The starting design was a minibinder of 63 residues that laid two helices across the strands and adjoining loops of its target, a nuclear transport factor 2 family protein from Kineosporia. Nothing was measured: all structures and effects on binding were computed.

Target sequence: MSTALPTVIVQWLDRINHRDAQGAGECFAEDAVFHYAMPHPPVRGRDGIRGMFAGQAATYVKISWEVTAFAVDGPRVWMERVDRFFTAQGREIAIECAGVAEVHDGLITEVRDYVDLSTWEQRSKS

Starting binder sequence: MSERRKELRRMFEERAEWYEQFLARYEEDGDDDDDDEDVEEYESMLAHAEHAIEALDYIEENQ

Predicted structure:
Amino acid sequence: MSTALPTVIVQWLDRINHRDAQGAGECFAEDAVFHYAMPHPPVRGRDGIRGMFAGQAATYVKISWEVTAFAVDGPRVWMERVDRFFTAQGREIAIECAGVAEVHDGLITEVRDYVDLSTWEQRSKS
Amino acid sequence: MSERRKELRRMFEERAEWYEQFLARYEEDGDDDDDDEDVEEYESMLAHAEHAIEALDYIEENQ
């Protein structure tokens, strides 16, 4: 069992936290699948995933996602995160979530994020 | 288990209980008005809450 996050996961989160949507998308396999808020239909493919991250970067003036705990077993990575988003009006929206990622050949092939959508919707309103 | 993990786990447990009760009520009523799309959506939401709990428990067990 690994005691460190795979390099590509660290790179992905770093690029998200710098609002670098292009670089974040490059962490994903060409045919990767991203379930951004289960059970909603996933975003499929690197270009679509890059677009999703670009939308986040366009919406929020700062993004700060923090891994608070994780476990790694071969290609599978479990994470607990606090995902923080900051609006142009200076308000912080933070949401706690769990996630599972699959990593193959140094690229992320799948992410499944588990978030309470009602809580997200409540906190994102202003 | 960390306090943050406990709170997140409890939230998903409450969602799972709500979805279980909704689905159980649907089965108990045996109503012709069942909308397969609504049932499937709630089944998917229940599965997602259960999977979230499994992920949190895996992390707890492997720290």

On the binder's first helix, Arg5 and Arg15 formed salt bridges with target Glu80 and Asp116, respectively. Between them, binder Leu8 lay against target Glu96 and Cys97, and binder Phe12 against target Tyr114 and Val115. The second helix gathered His48, His51 and Ala52 around target Tyr114, while its Leu56, Tyr58 and Ile59 covered the strand surface around target Trp78 and Glu80. This design was the first baseline, and each variant was made from, and compared with, the baseline then current.

The first variant combined p.Phe12Leu and p.Arg15Asp, and predicted binding was weaker. No reliable bound structure emerged, so the explanation had to be inferred from the old contacts. Leucine offered less surface to target Tyr114 and Val115, and aspartate put a negative charge where arginine had paired with target Asp116. Either could have been costly, and neither was kept.

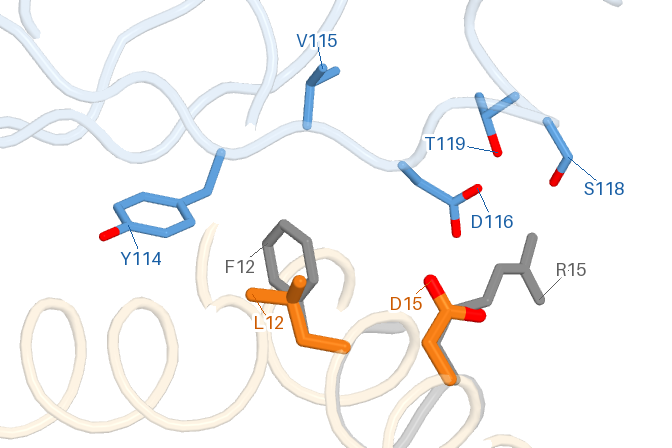
The site of p.Phe12Leu and p.Arg15Asp, with old side chains in gray, new ones in orange and target residues, including Tyr114, Val115 and Asp116, in blue. Throughout, dashed lines are the polar contacts of just the one model drawn; the text goes by what most predictions agree on, which may be fewer bonds.

The model suggested that p.Phe12Trp left affinity far higher than before. Tryptophan preserved the packing against target Tyr114 and Val115 and extended it to Asp116, although binder Met45 lost contact with target Pro39. The larger indole ring probably covered this stretch, where a strand runs into a loop, more fully than a phenyl ring could. This variant became the baseline.

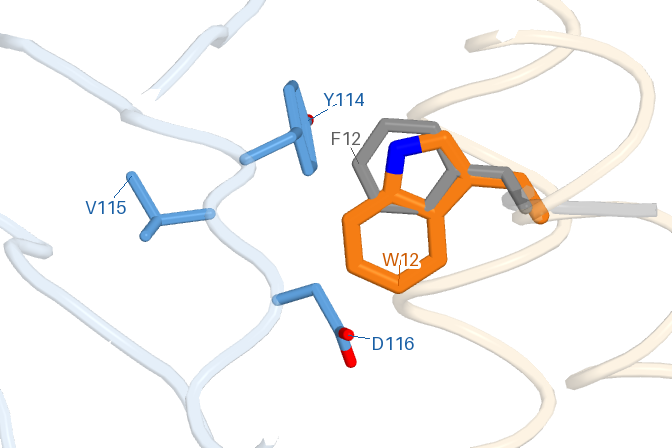
The mutation p.Phe12Trp beside target Tyr114, Val115 and Asp116.

With p.Ala55Val and p.Tyr58Phe, the binder was predicted to grip the target about as well as before. Alanine had only grazed target Trp78, Val100 and Tyr114, whereas valine packed against these and against Ala98 and Gly99. Phenylalanine retained the tyrosine's contacts with target Ala71 and Trp78 and added Asp73. Elsewhere the binder gained packing on target Pro39, but its Arg4 and Leu8 ceased to pack against target Glu96 and Cys97, respectively. Gains and losses may have cancelled, and the baseline stood.

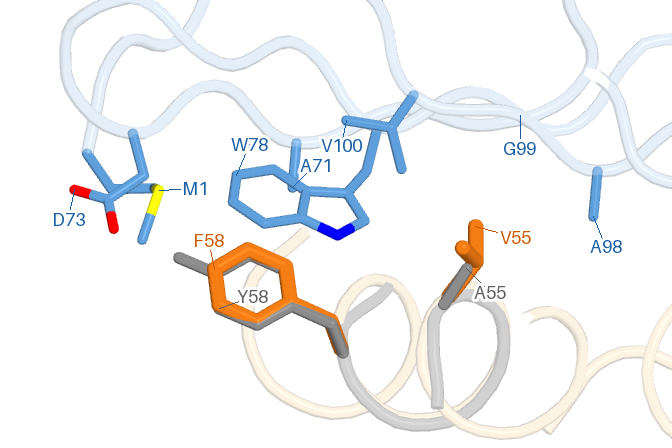
The mutations p.Ala55Val and p.Tyr58Phe among target Ala71, Asp73, Trp78, Ala98, Gly99 and Val100.

Computed binding after p.Asn62Asp was far weaker. Binder Asn62 had only brushed target Ala71, and the variant could not be placed with confidence, so the contacts did not explain the loss. One possibility was that an already acidic binder tolerated no further negative charge at this spot. The mutation was discarded.

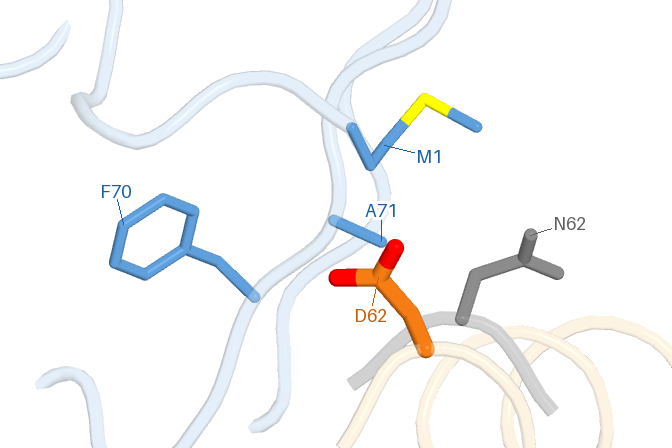
The mutation p.Asn62Asp near target Met1, Phe70 and Ala71.

According to the model, p.Gln63Ala left affinity about where it was. The binder's terminal glutamine had skimmed target Ala69 and Phe70, and alanine touched these and Ala71 just as lightly, while binder Met45 regained target Pro39. The terminal side chain apparently contributed little, and the baseline was unchanged.

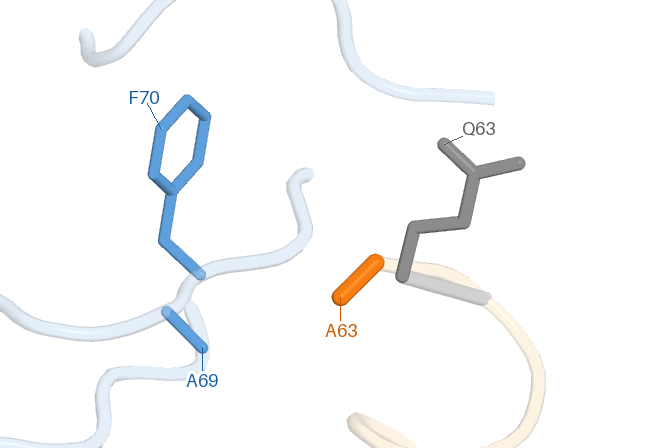
The mutation p.Gln63Ala beside target Ala69 and Phe70.

With p.Arg5Met, the binder was expected to hold the target far less well. Methionine still packed against target Glu80 and also reached Glu96 and Cys97, but it could not form the salt bridge. Binder Trp12 lost target Val115 and Asp116, and binder Arg4 left target Val82 and came near the like charge of target Arg123. The salt bridge may therefore have positioned the whole first helix, a role that extra nonpolar contact did not fill. The baseline kept its arginine.

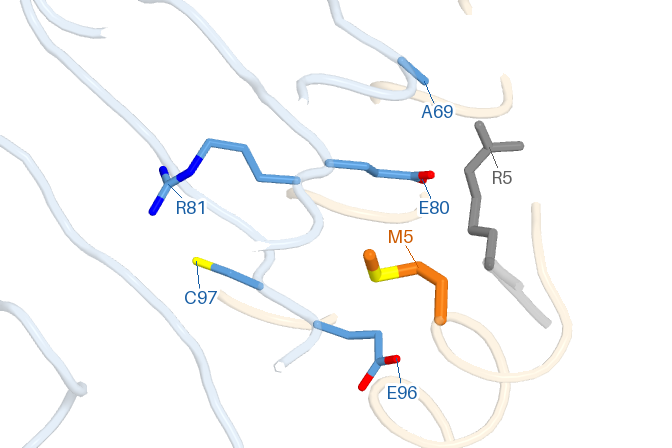
The mutation p.Arg5Met with target Glu80, Glu96 and Cys97.

Predicted binding after p.Leu56Phe and p.Ile59Val was far weaker, and no dependable complex was obtained. Binder Leu56 had rested on target Glu80 and Ala98, and binder Ile59 on target Trp78, Met79 and Glu80. One mutation added bulk and the other removed it, and this variant alone could not separate their effects. The pair was rejected.

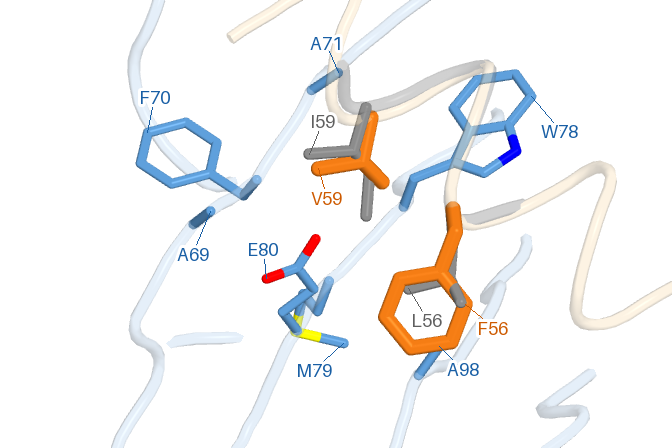
The mutations p.Leu56Phe and p.Ile59Val, laid onto the earlier design's pose, with target Trp78, Met79, Glu80 and Ala98.

The model indicated that p.Leu56Phe alone left affinity far lower than before. Again the binder found no convincing position, so phenylalanine was sufficient to produce a loss like the preceding one. The space over target Glu80 and Ala98 probably accommodated a branched aliphatic side chain but not a larger, rigid ring. Leucine stayed.

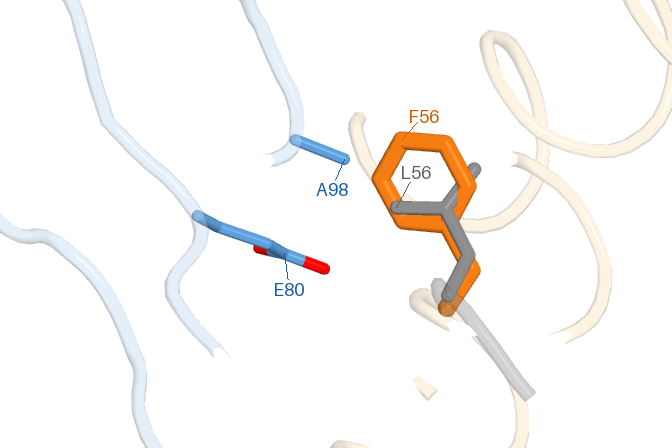
The mutation p.Leu56Phe against target Glu80 and Ala98.

With p.Arg15Tyr, the binder's modelled grip was far worse. Arginine had supplied a salt bridge to target Asp116 and, in this baseline, a hydrogen bond to target Ser118. The variant's own placement was uncertain, but tyrosine, like the earlier aspartate, removed the positive charge, which suggested that this part of the target called for a cation. The mutation was not retained.

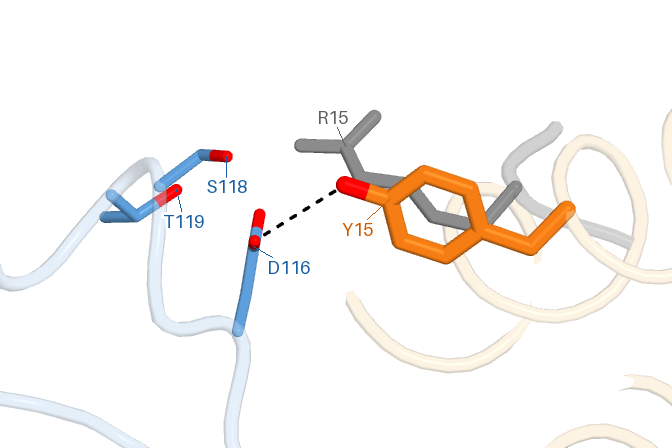
The mutation p.Arg15Tyr near target Asp116, Ser118 and Thr119.

Binding after p.His48Leu and p.Asn62Met was computed to be far weaker. Binder His48 had packed against target Met38 and Tyr114, while binder Asn62 lay at the fringe near target Ala71. With distant sites changed together and no trustworthy structure to inspect, the loss could be assigned to neither. Both mutations were dropped.

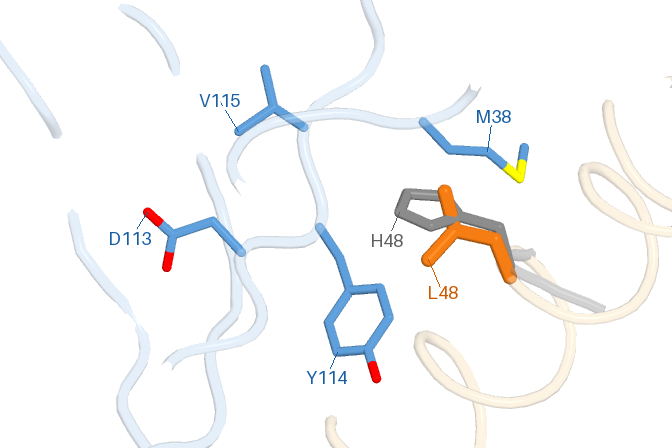
The mutation p.His48Leu, laid onto the earlier design's pose, with target Met38, Asp113, Tyr114 and Val115.

The model suggested that p.His48Ala and p.Ile59Val together left affinity higher than before. Alanine kept the contacts with target Met38 and Tyr114 and added Pro39, against which binder Ser44 and Met45 now also settled. Valine retained target Trp78 and Glu80 and exchanged Met79 for Ala69 and Phe70. Smaller side chains may have let the second helix sit closer, although neither mutation was tested alone. This variant became the baseline, carrying both along with p.Phe12Trp.

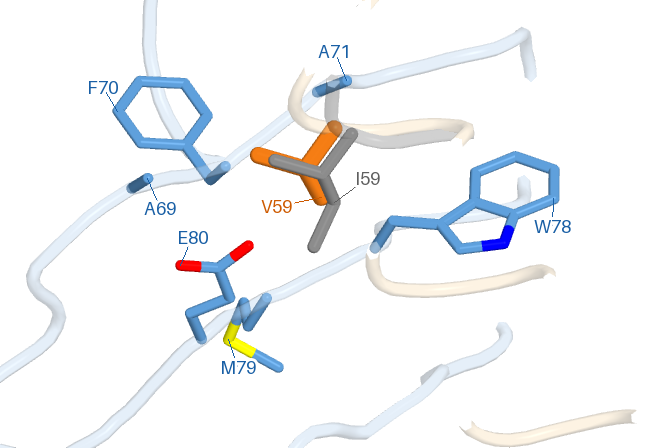
The mutation p.Ile59Val among target Ala69, Phe70, Trp78, Met79 and Glu80.

With p.Ala52Val and p.Asn62Asp, the binder was predicted to grip the target far worse. Binder Ala52 had sat directly against target Tyr114, where a branched side chain might have been crowded, but no credible complex was available to show this. Moreover, p.Asn62Asp had been very damaging alone and could have accounted for the whole result. The baseline remained.

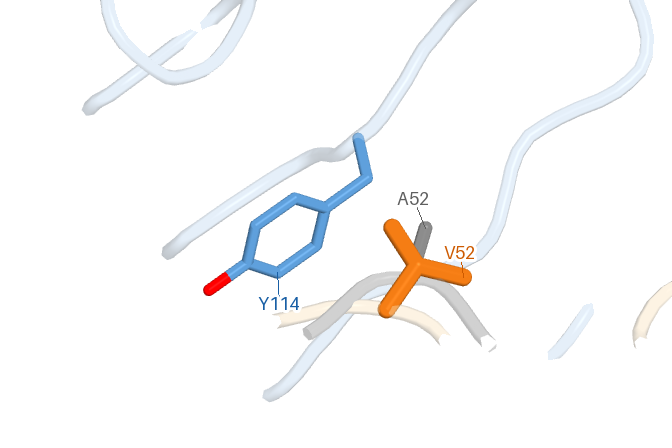
The mutation p.Ala52Val beside target Tyr114.

Modelled binding after p.Leu8Arg and p.Ala55Met was far weaker. Binder Leu8 had packed against target Glu96, and binder Ala55 against target Trp78; the new contacts could not be established. Arginine might in principle pair with the glutamate, but burying a charge is costly, and methionine may have been too long for its space. Neither explanation was isolated, and neither mutation was kept.

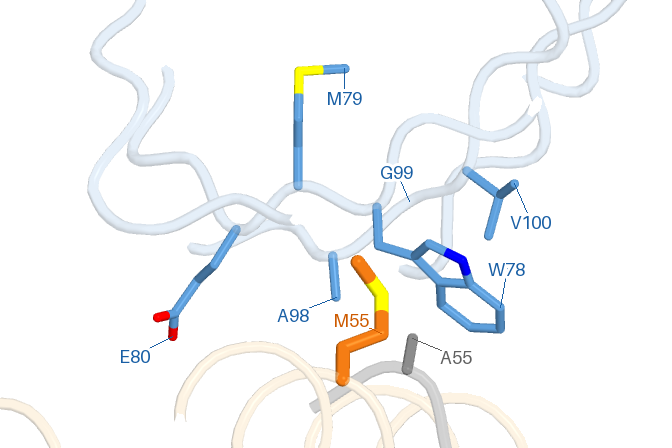
The mutation p.Ala55Met with target Trp78, Ala98, Gly99 and Val100.

In the model, p.Met11Asn and p.Asn62Met left affinity far lower than before. Binder Met11 had lain against target Asp116, whereas asparagine made no lasting contact. At the other end, binder Met62 packed against target Ala71, and binder Gln63 formed a hydrogen bond to the backbone of target Phe70, which binder Val59 no longer touched. Lost packing and asparagine's poor helix propensity were plausible causes, yet every variant replacing binder Asn62 had also fared badly. The pair was set aside.

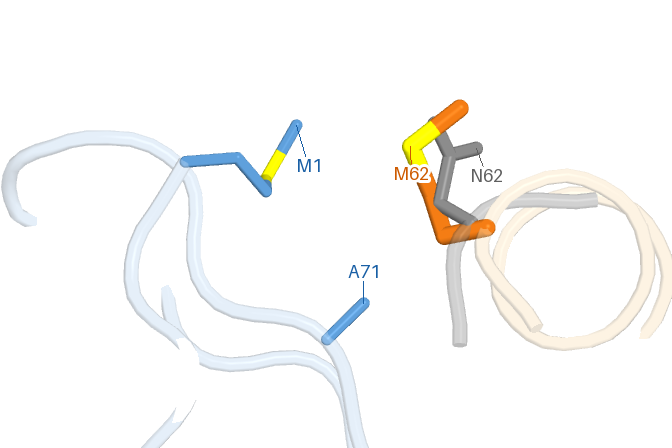
The mutation p.Asn62Met near target Met1 and Ala71.

With p.Ser44Ala, the binder's expected grip was about the same. Alanine met target Pro39 just as serine had, which implied that the hydroxyl group mattered little against the nonpolar proline ring. The baseline kept serine.

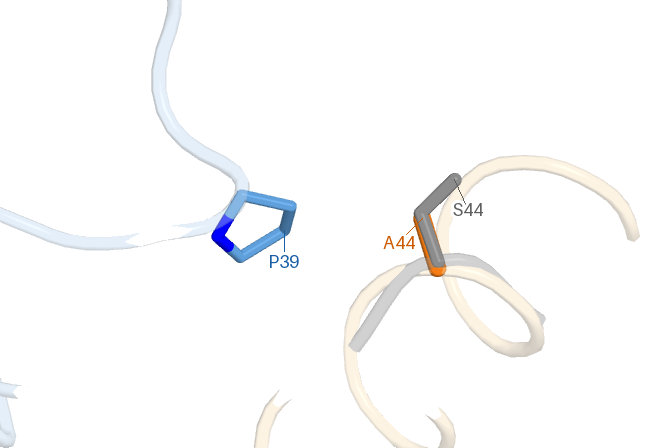
The mutation p.Ser44Ala beside target Pro39.

Predicted binding after p.Glu13Val and p.Ala55Val was stronger. Binder position 13 made no persistent target contact with either side chain. At binder position 55, valine extended alanine's contact with target Trp78 to Ala98, Gly99 and Tyr114, plausibly filling the room left by the small strand residues. Still, p.Ala55Val had brought no gain with another partner on an earlier baseline, and removing a glutamate could have acted through overall charge, so the credit belonged to the pair. Both were carried forward.

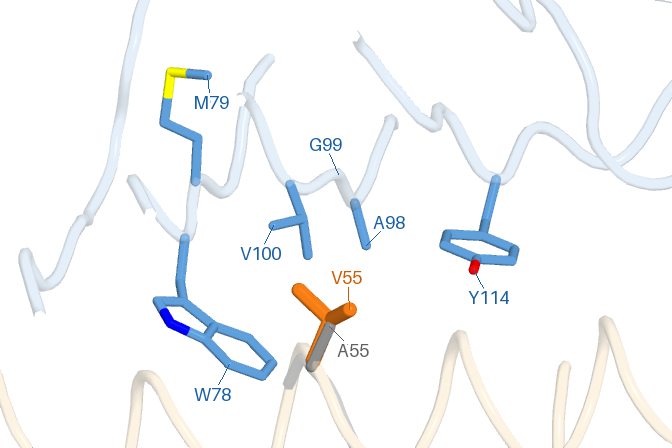
The mutation p.Ala55Val among target Trp78, Ala98, Gly99 and Tyr114.

This last variant was the best design overall. It carried p.Phe12Trp, p.Glu13Val, p.His48Ala, p.Ala55Val and p.Ile59Val, had a confidently modelled interface, and was predicted to bind far better than the starting design.

Final binder sequence: MSERRKELRRMWVERAEWYEQFLARYEEDGDDDDDDEDVEEYESMLAAAEHAIEVLDYVEENQ

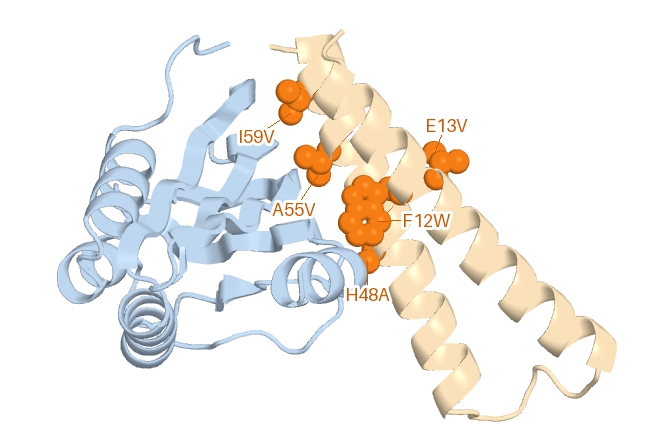
The whole final complex, with the target in pale blue, the binder in pale orange and side chains that differ from the start as orange spheres.

On the binder's first helix, the predictions favored a large aromatic residue, Trp12, over target Tyr114, Val115 and Asp116, flanked by binder Arg5 and Arg15 to pair with target Glu80 and Asp116. Binder Leu8 and Met11 supplied nonpolar packing, although their importance was tested only in double mutations. On the second helix, the predictions favored compact aliphatic side chains: Ala48 and Ala52 against target Tyr114, and binder Val55, Leu56 and Val59 across the strands bearing target Trp78, Glu80 and Ala98. Binder positions 44 and 63 accepted alanine with little predicted effect. The changes to avoid were removing the positive charge at binder position 5 or 15, placing an aromatic ring at 56 and introducing aspartate at 62, a position more sensitive than its slight contact suggested.